Researcher: The target is a bacterial cyclase, with this sequence: MGPGIFTRGILVDLPLLKGVPYLEPGTPIYVSDLEAWEKFAGVKIGSGDVLLVRTGRWARRAKLGPWNAAREAAGLHASVAPWLKQRDISVLGSDGVNDVQPSGVVGAGEAANRPIHTLVIAVLGVPLVDNAYLEDVAREAAARKRWEFLVTAQFTRIPGGTATPFNALATF

The starting minibinder is: QYDPNIKTYALSMIAVFDPKTGKYKFFPPTGNVLDPKYRERRAKIYAGNFDEFDDYIEFDFNFDFDFDFDDDDYPFPFIYFL

The predicted pose of the binder on its target:
């Protein structure tokens, strides 16, 4: 793996867009939601961006307590994957498990169960982050009405591994 | 020197292994990382002096990078693919 990340991050705050404190588990996010966010926030998601999608998972957990967030989650529907390639983002991250769960894709195995993971990581070669903590950055972005910021990260190398801790910072 | 107008936020929970329980603890990072109070809290957590903090999530190490969606526990691990 090369050096760390030092690039533009864009927050997509879907609870804010929809006027709710968090998305309910199982809520799919579509391209139309992402493009509605671009209009709302005055941003254009594009080449090289670190795209961070907030579903409100941690806000829901704080209010209602834990649940099986791997089996029931708000997240991206598989139909978003071609759009991610078209926009040429460099990193996809979410405060949940990125894929909506259940995925709504007929079939068995990993490609049907977690199509966004499969398509983004294996097909697009784009790093993917689950379980990001986005509550603080969402609050600051909303207060400033600015949903783009600097993302910096360095990664601990694990020999032979395909995952490493995500130790990124967002600076306004 | 600390500039309170610059705001920097961690995008991951603070993860520390607790040898007393054999599990990882995940604490919300909460607040501007440039604030001395953030640094004090983070240092206490990494030193294992976290008795005064109860806002963490525990995670069993056996739920690791061989991810299994059938786990019924509240699995909030940080799993990174880069």
């Amino acid at each position: 793996m090369g050096p760390g990340i030092f690039t533009r991050g864009i927050l997509v705050d879907l609870p804010l867009l929809k006027g709710v404190p968090y998305l309910e588990p199982g809520t799919p996010i579509y391209v139309s939601d992402l493009e509605a966010w671009e209009k709302f926030a005055g941003v254009k998601i594009g080449s090289g961006d670190v795209l961070l999608v907030r579903t409100g998972r941690w806000a829901r957990r704080a209010k209602l307590g834990p649940w099986n967030a791997a089996r029931e989650a708000a997240g991206l529907h598989a139909s978003v994957a071609p759009w991610l390639k078209q926009r040429d983002i460099s990193v996809l991250g979410s405060d949940g498990v990125n894929d909506v769960q259940p995925s709504g894709v007929v079939g068995a195995g990993e490609a049907a169960n977690r199509p966004i993971h499969t398509l983004v990581i294996a097909v697009l070669g784009v790093p993917l982050v689950d379980n990001a903590y986005l509550e603080d950055v969402a609050r600051e972005a909303a207060a400033r009405k600015r949903w783009e910021f600097l993302v910096t990260a360095q990664f601990t190398r694990i020999p032979g591994g395909t995952a490493t801790p995500f130790n990124a910072l967002a600076t306004f | 020197q600390y500039d309170p107008n610059i705001k920097t936020y961690a995008l991951s929970m603070i993860a520390v292994f607790d040898p007393k329980t054999g599990k990882y603890k995940f604490f919300p990072p909460t607040g501007n990382v440039l604030d001395p109070k953030y640094r004090e809290r983070r240092a206490k957590i990494y030193a294992g002096n976290f008795d005064e903090f109860d806002d963490y999530i525990e995670f069993d190490f056996n739920f690791d990078f061989d991810f299994d969606f059938d786990d019924d526990d509240y699995p909030f691990p940080f799993i990174y693919f880069l």

Modeller: The structures, and every verdict on whether binding rises, falls or holds, are computed rather than measured.

Researcher: What comes of giving the binder isoleucine in place of Thr8 and alanine in place of Pro77?

Modeller: A predicted gain, making this the running best. Ile8 trades a hydrogen bond to target Thr171 for packing. Ala77 has the backbone NH that proline lacks, and forms a backbone hydrogen bond with target Phe166. Either mutation could be responsible.

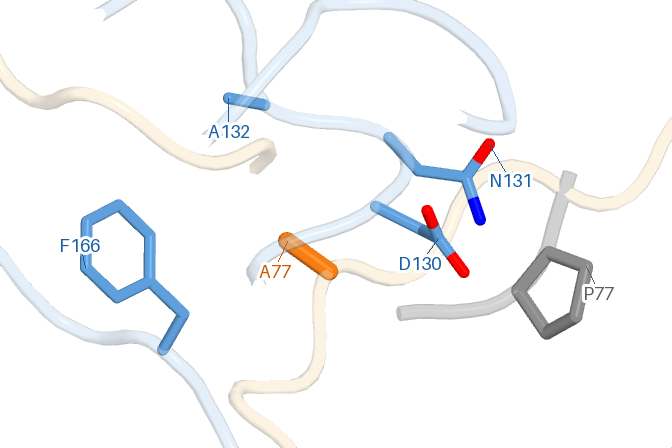
Alanine (orange) in place of Pro77 (gray, overlaid), with target Asn131 and Phe166 in blue. Dashes in these pictures mark polar contacts in a single prediction; the discussion ignores those that don't recur across predictions.

Researcher: And proline in place of Lys7, tyrosine in place of Phe76 and tyrosine in place of Ala77?

Modeller: That variant ranks lower and is dropped. These positions lose their backbone hydrogen bonds to target Phe172, Asn131 and Phe166, respectively. Disrupted backbone pairing is a plausible cause, though no mutation is isolated.

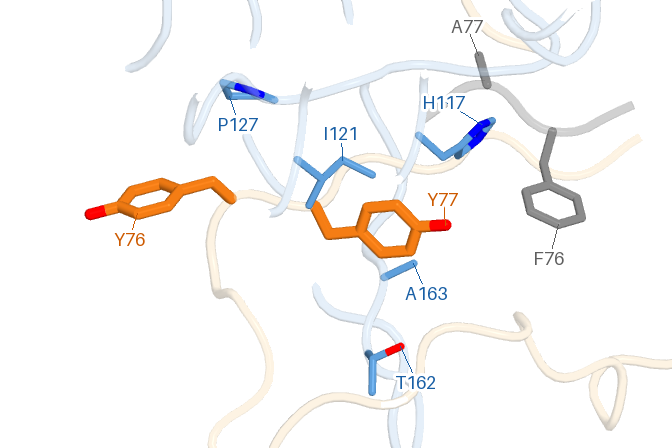
Tyrosines in place of Phe76 and Ala77, with target His117 and Ile121.

Researcher: What about arginine in place of Asp73 and leucine in place of Phe78?

Modeller: Predicted binding is essentially unchanged, so neither is kept. Position 73 loses salt bridges to target Arg57 and Arg61, and Leu78 loses packing against target Ala163 through Pro165. New contacts with target Ile121 and Ala122 may compensate.

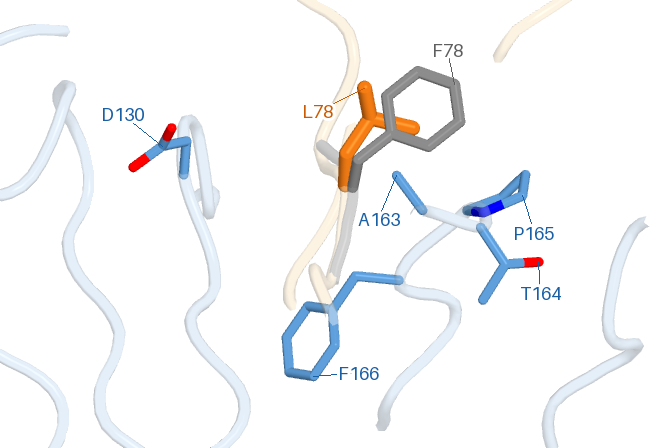
Leucine in place of Phe78, with target Asp130, Ala163 and Pro165.

Researcher: Glutamate in place of Leu11, with isoleucine in place of Tyr80?

Modeller: A large predicted loss. Glu11 retains its backbone bonds but leaves target Val137, Phe166 and Leu169, a hydrophobic patch that probably disfavors charge. Ile80 also gives up tyrosine's packing against target Leu128, Asp130 and Ala163, so the blame may be shared.

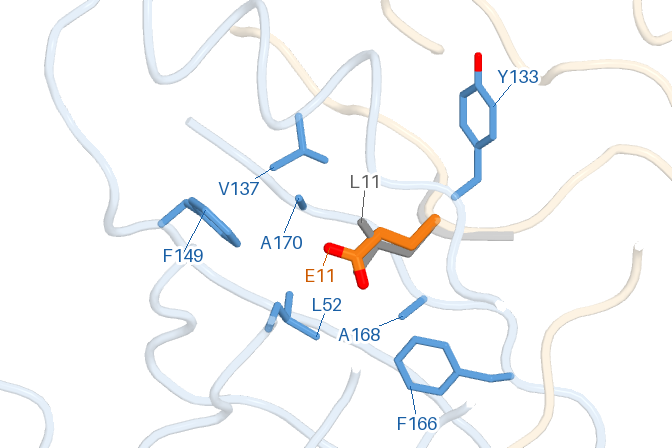
Glutamate in place of Leu11, with target Val137, Phe166 and Ala168.

Researcher: How do valine in place of Ile57 and glutamate in place of Asp73 fare?

Modeller: They rank about level, and the running best stands. Val57 loses target Trp58, and Glu73 loses target Arg57 and Pro66. Both still reach target Arg61, which may suffice for these conservative mutations.

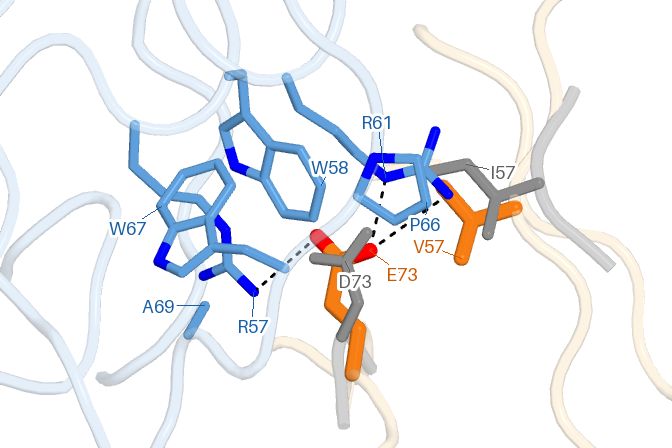
Valine in place of Ile57 and glutamate in place of Asp73, with target Arg57, Trp58 and Arg61.

Researcher: And tyrosine in place of Phe76 with methionine in place of Phe78?

Modeller: This ranks higher and becomes the running best. Tyr76 keeps its backbone bond to target Asn131 and now rests against target Pro165. Flexible Met78 preserves phenylalanine's contacts. The added packing may help, but the mutations' contributions cannot be separated.

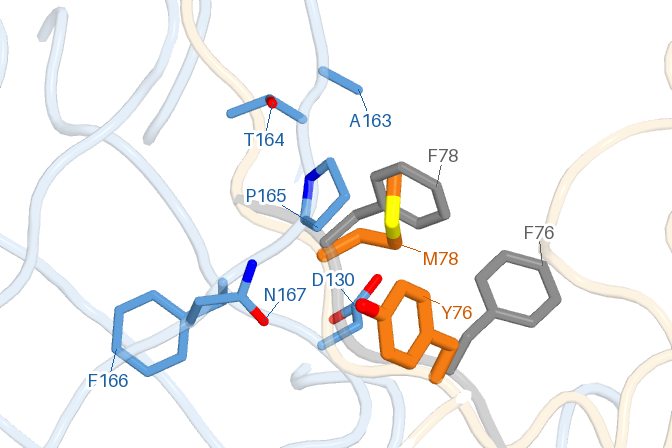
Tyrosine in place of Phe76 and methionine in place of Phe78, with target Asp130 and Pro165.

Researcher: What of glutamine in place of Tyr9 and valine in place of Leu11?

Modeller: They are predicted to weaken binding greatly. Gln9 loses target Glu140 and Phe172. Val11 picks up target Leu134 but no longer reaches Val137, Leu169 or Ala170, suggesting that length may matter here alongside hydrophobicity.

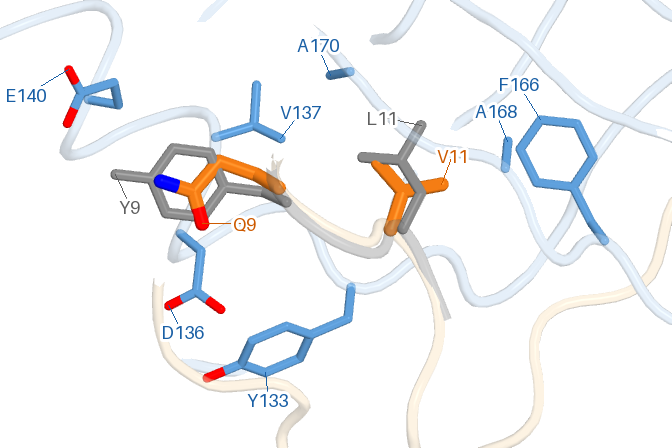
Glutamine in place of Tyr9 and valine in place of Leu11, with target Val137, Glu140 and Ala170.

Researcher: Aspartate in place of Asn49, and asparagine in place of Leu82?

Modeller: The ranking hardly moves, and neither carries forward. Position 49 has no stable contact either way. Asn82 settles against target Ile121, which leucine only grazes.

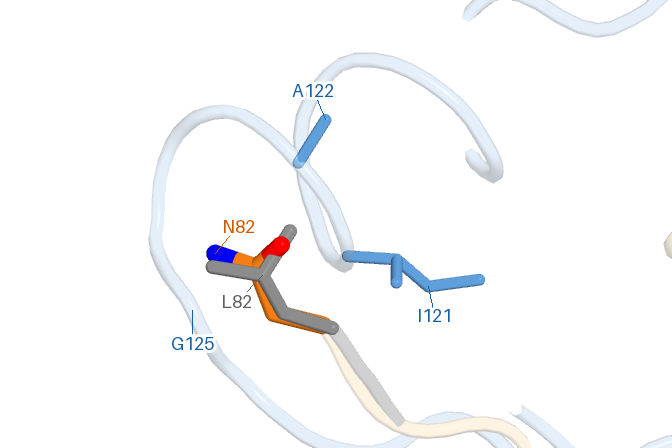
Asparagine in place of Leu82, with target Ile121 and Ala122.

Researcher: How about valine in place of Ile8 and tyrosine in place of Asp72?

Modeller: Predicted binding holds steady, leaving the running best as it is. Val8, also branched and nonpolar, still covers target Leu169 and Thr171. Tyr72 loses a backbone bond to target Ala69, perhaps offset by a new salt bridge between binder Asp70 and target Arg114.

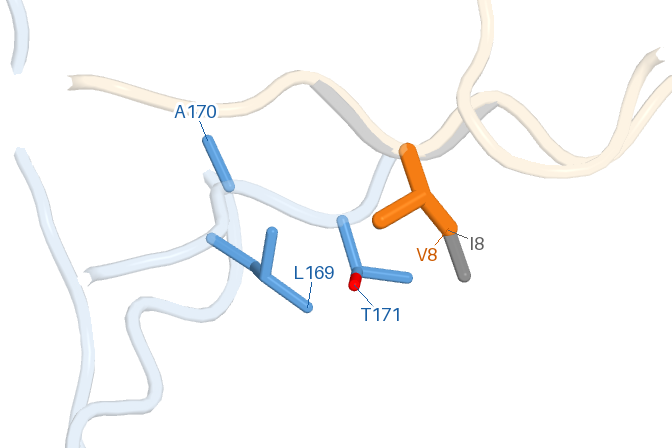
Valine in place of Ile8, with target Leu169 and Thr171.

Researcher: What happens with arginine in place of Tyr9, proline in place of Ala15 and aspartate in place of Thr30?

Modeller: Together they are predicted to strengthen binding, and all join the running best. Arg9 forms salt bridges with target Asp136 and Glu140. Asp30 pairs with target Arg139 and hydrogen-bonds to target Tyr133, although it sits near the like-charged Asp136. Position 15 stays off the interface, so charge matching is the likely explanation.

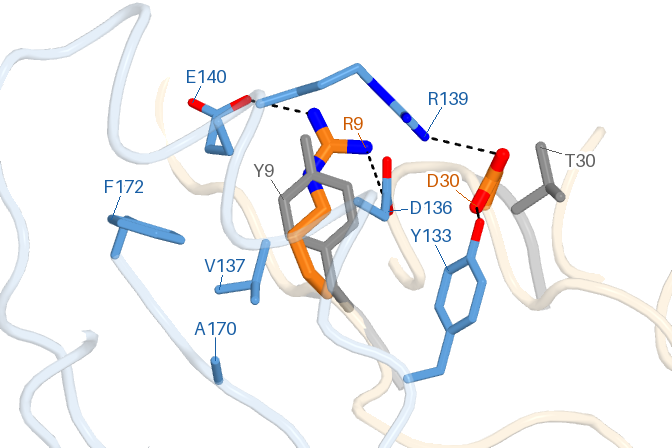
Arginine in place of Tyr9 and aspartate in place of Thr30, with target Asp136, Arg139 and Glu140.

Researcher: And glutamine in place of Ile8, lysine in place of Leu11 and glutamine in place of Asp73?

Modeller: That ranks far lower. None of these positions keeps a stable contact, and the binder shifts toward target Tyr30, His77 and Pro82. Putting polar side chains where nonpolar ones pack probably undermines the original pose.

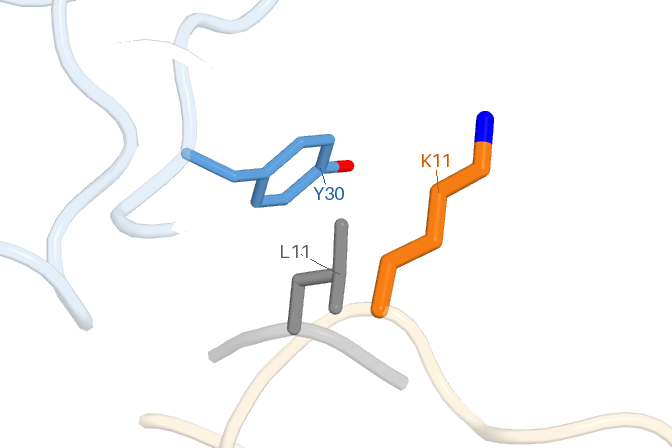
Lysine in place of Leu11, with target Tyr30 and the old binder overlaid.

Researcher: Arginine in place of Lys7, glutamine in place of Tyr74 and methionine in place of Phe81?

Modeller: Roughly a tie in the ranking, so they are not adopted. Their backbone bonds to target Phe172, Arg57 and Thr162 all survive, which may explain the tolerance, even with Arg7 near the positive target Arg144.

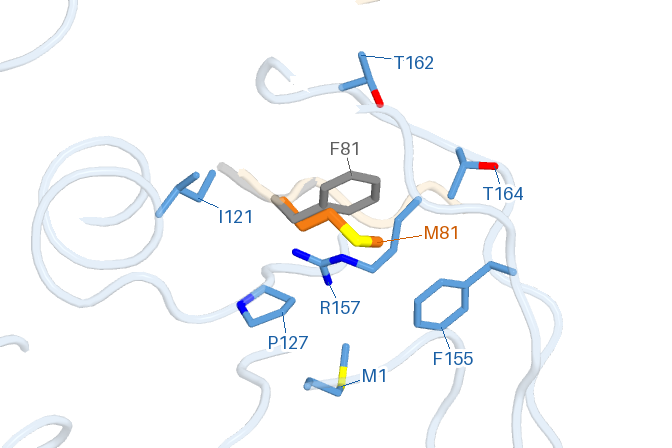
Methionine in place of Phe81, with target Pro127, Phe155 and Arg157.

Researcher: What about tryptophan in place of Pro29, phenylalanine in place of Asp30 and glutamate in place of Ile57?

Modeller: The predicted loss is large. Trp29 loses proline's packing against target Tyr133, and Phe30 cannot make aspartate's hydrogen bond or salt bridge. Glu57 exchanges nonpolar packing for a salt bridge with target Arg61. Any of these could contribute.

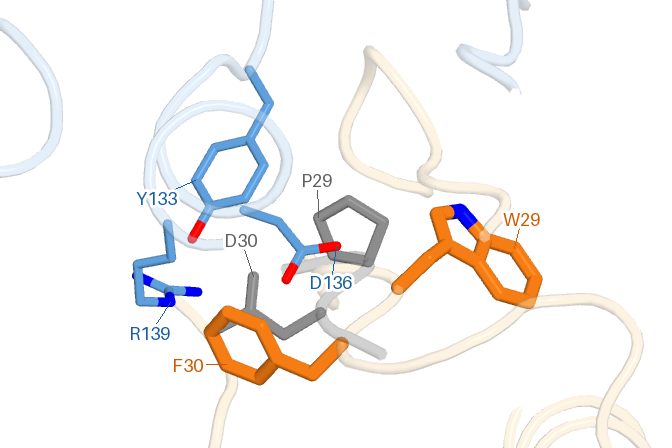
Tryptophan in place of Pro29 and phenylalanine in place of Asp30, with target Tyr133 and Arg139.

Researcher: Threonine in place of Ser12, with histidine in place of Pro29?

Modeller: This variant ranks far below the running best. Thr12 touches target Phe166 but, despite its hydroxyl, loses serine's hydrogen bond to that backbone. His29 comes away from target Tyr133. One or both sites may resist extra bulk.

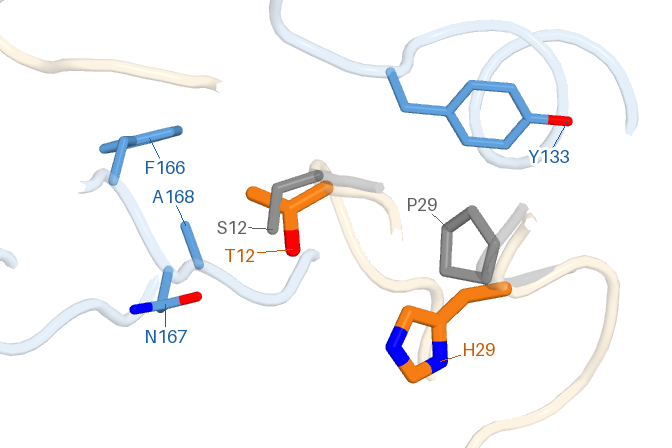
Threonine in place of Ser12 and histidine in place of Pro29, with target Tyr133 and Phe166.

Researcher: And arginine in place of Val33 with histidine in place of Asp73?

Modeller: A predicted loss. Arg33 lies against the hydrophobic target Leu169, His73 loses the salt bridge to target Arg61, and binder Tyr74 loses its bond to target Arg57. The Arg73 variant sheds those bonds too without ranking lower, so their loss alone does not explain this.

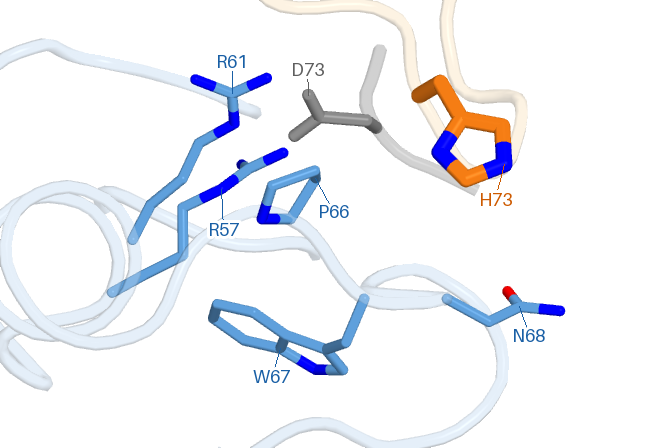
Histidine in place of Asp73, with target Arg57, Arg61 and Trp67.

Researcher: How about leucine in place of Ser12, valine in place of Pro28 and asparagine in place of Gly31?

Modeller: Binding is predicted to weaken sharply. No reliable arrangement of the complex emerges, so the new contacts are unknown. Leucine lacks the hydroxyl that bonds to target Phe166, and replacing proline and glycine might reshape the loop beside target Tyr133 and Asp136.

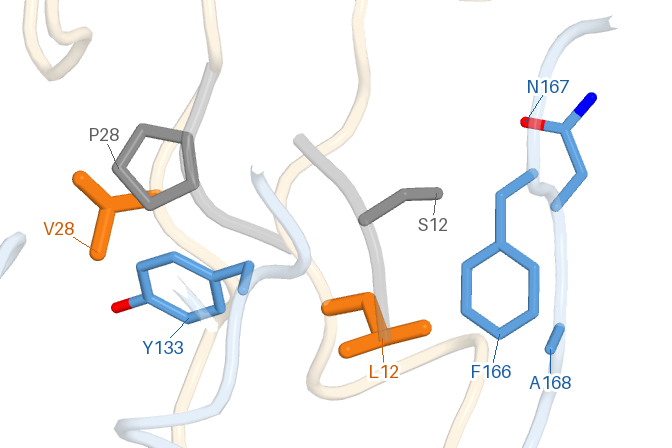
Leucine in place of Ser12 and valine in place of Pro28, overlaid on the earlier pose with target Tyr133 and Phe166.

Researcher: Aspartate in place of Leu11 and valine in place of Ile57?

Modeller: A large predicted loss, with the binder's placement too uncertain to read. Since Val57 is tolerated in an earlier variant, the likelier cause is Asp11, which brings charge to leucine's hydrophobic site.

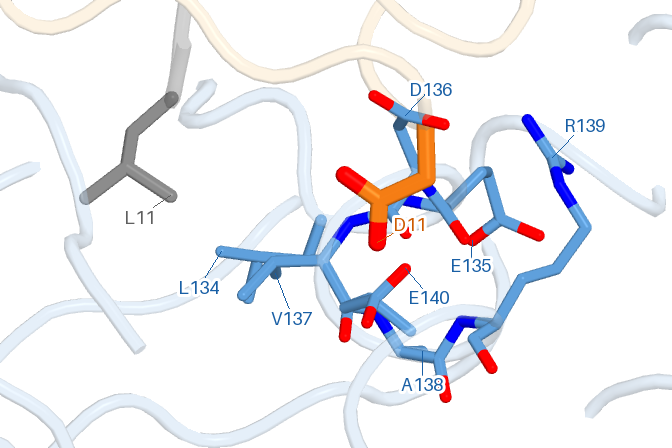
Aspartate in place of Leu11, overlaid on the earlier pose with target Leu134 and Val137.

Researcher: Which design is best overall?

Modeller: The one carrying Ile8, Arg9, Pro15, Asp30, Tyr76, Ala77 and Met78. It ranks far higher than the start and has a confidently predicted interface: QYDPNIKIRALSMIPVFDPKTGKYKFFPPDGNVLDPKYRERRAKIYAGNFDEFDDYIEFDFNFDFDFDFDDDDYPYAMIYFL

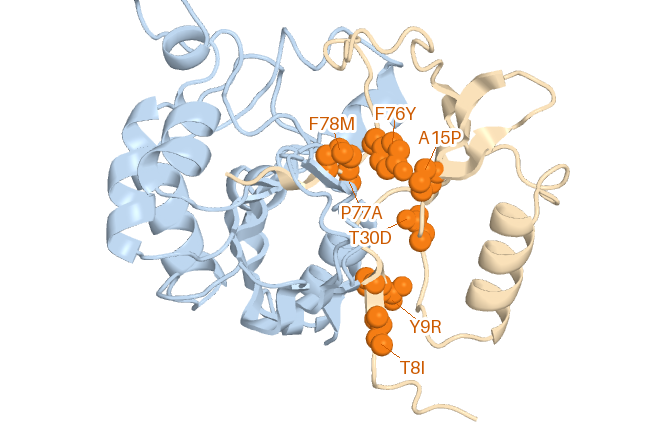
The final complex, with the target pale blue, the binder pale orange and mutated side chains as orange spheres.

Researcher: What does this target want from a binder?

Modeller: The predictions favor backbone pairing along binder positions 7–11 and 76–81. At 11 they favor leucine, against target Val137, Phe166 and Ala168 through Ala170. Every variant replacing it ranks far lower, though each carries other mutations. They also favor a branched nonpolar residue at 8, alanine at 77, tyrosine at 76 together with methionine at 78, and the best design retains hydrophobic or aromatic packing at 79–81.

Around target Asp136, Arg139 and Glu140, the favored combination is binder Arg9 with Asp30. Binder Ser12, Pro29 and Gly31 appear worth preserving, while 72, 74 and 82 tolerate the mutations tried. The predictions argue against charge or a shorter side chain at 11, extra bulk at 12 and 29, and mutations that may interrupt backbone pairing, such as proline at 7 or tyrosine at 77.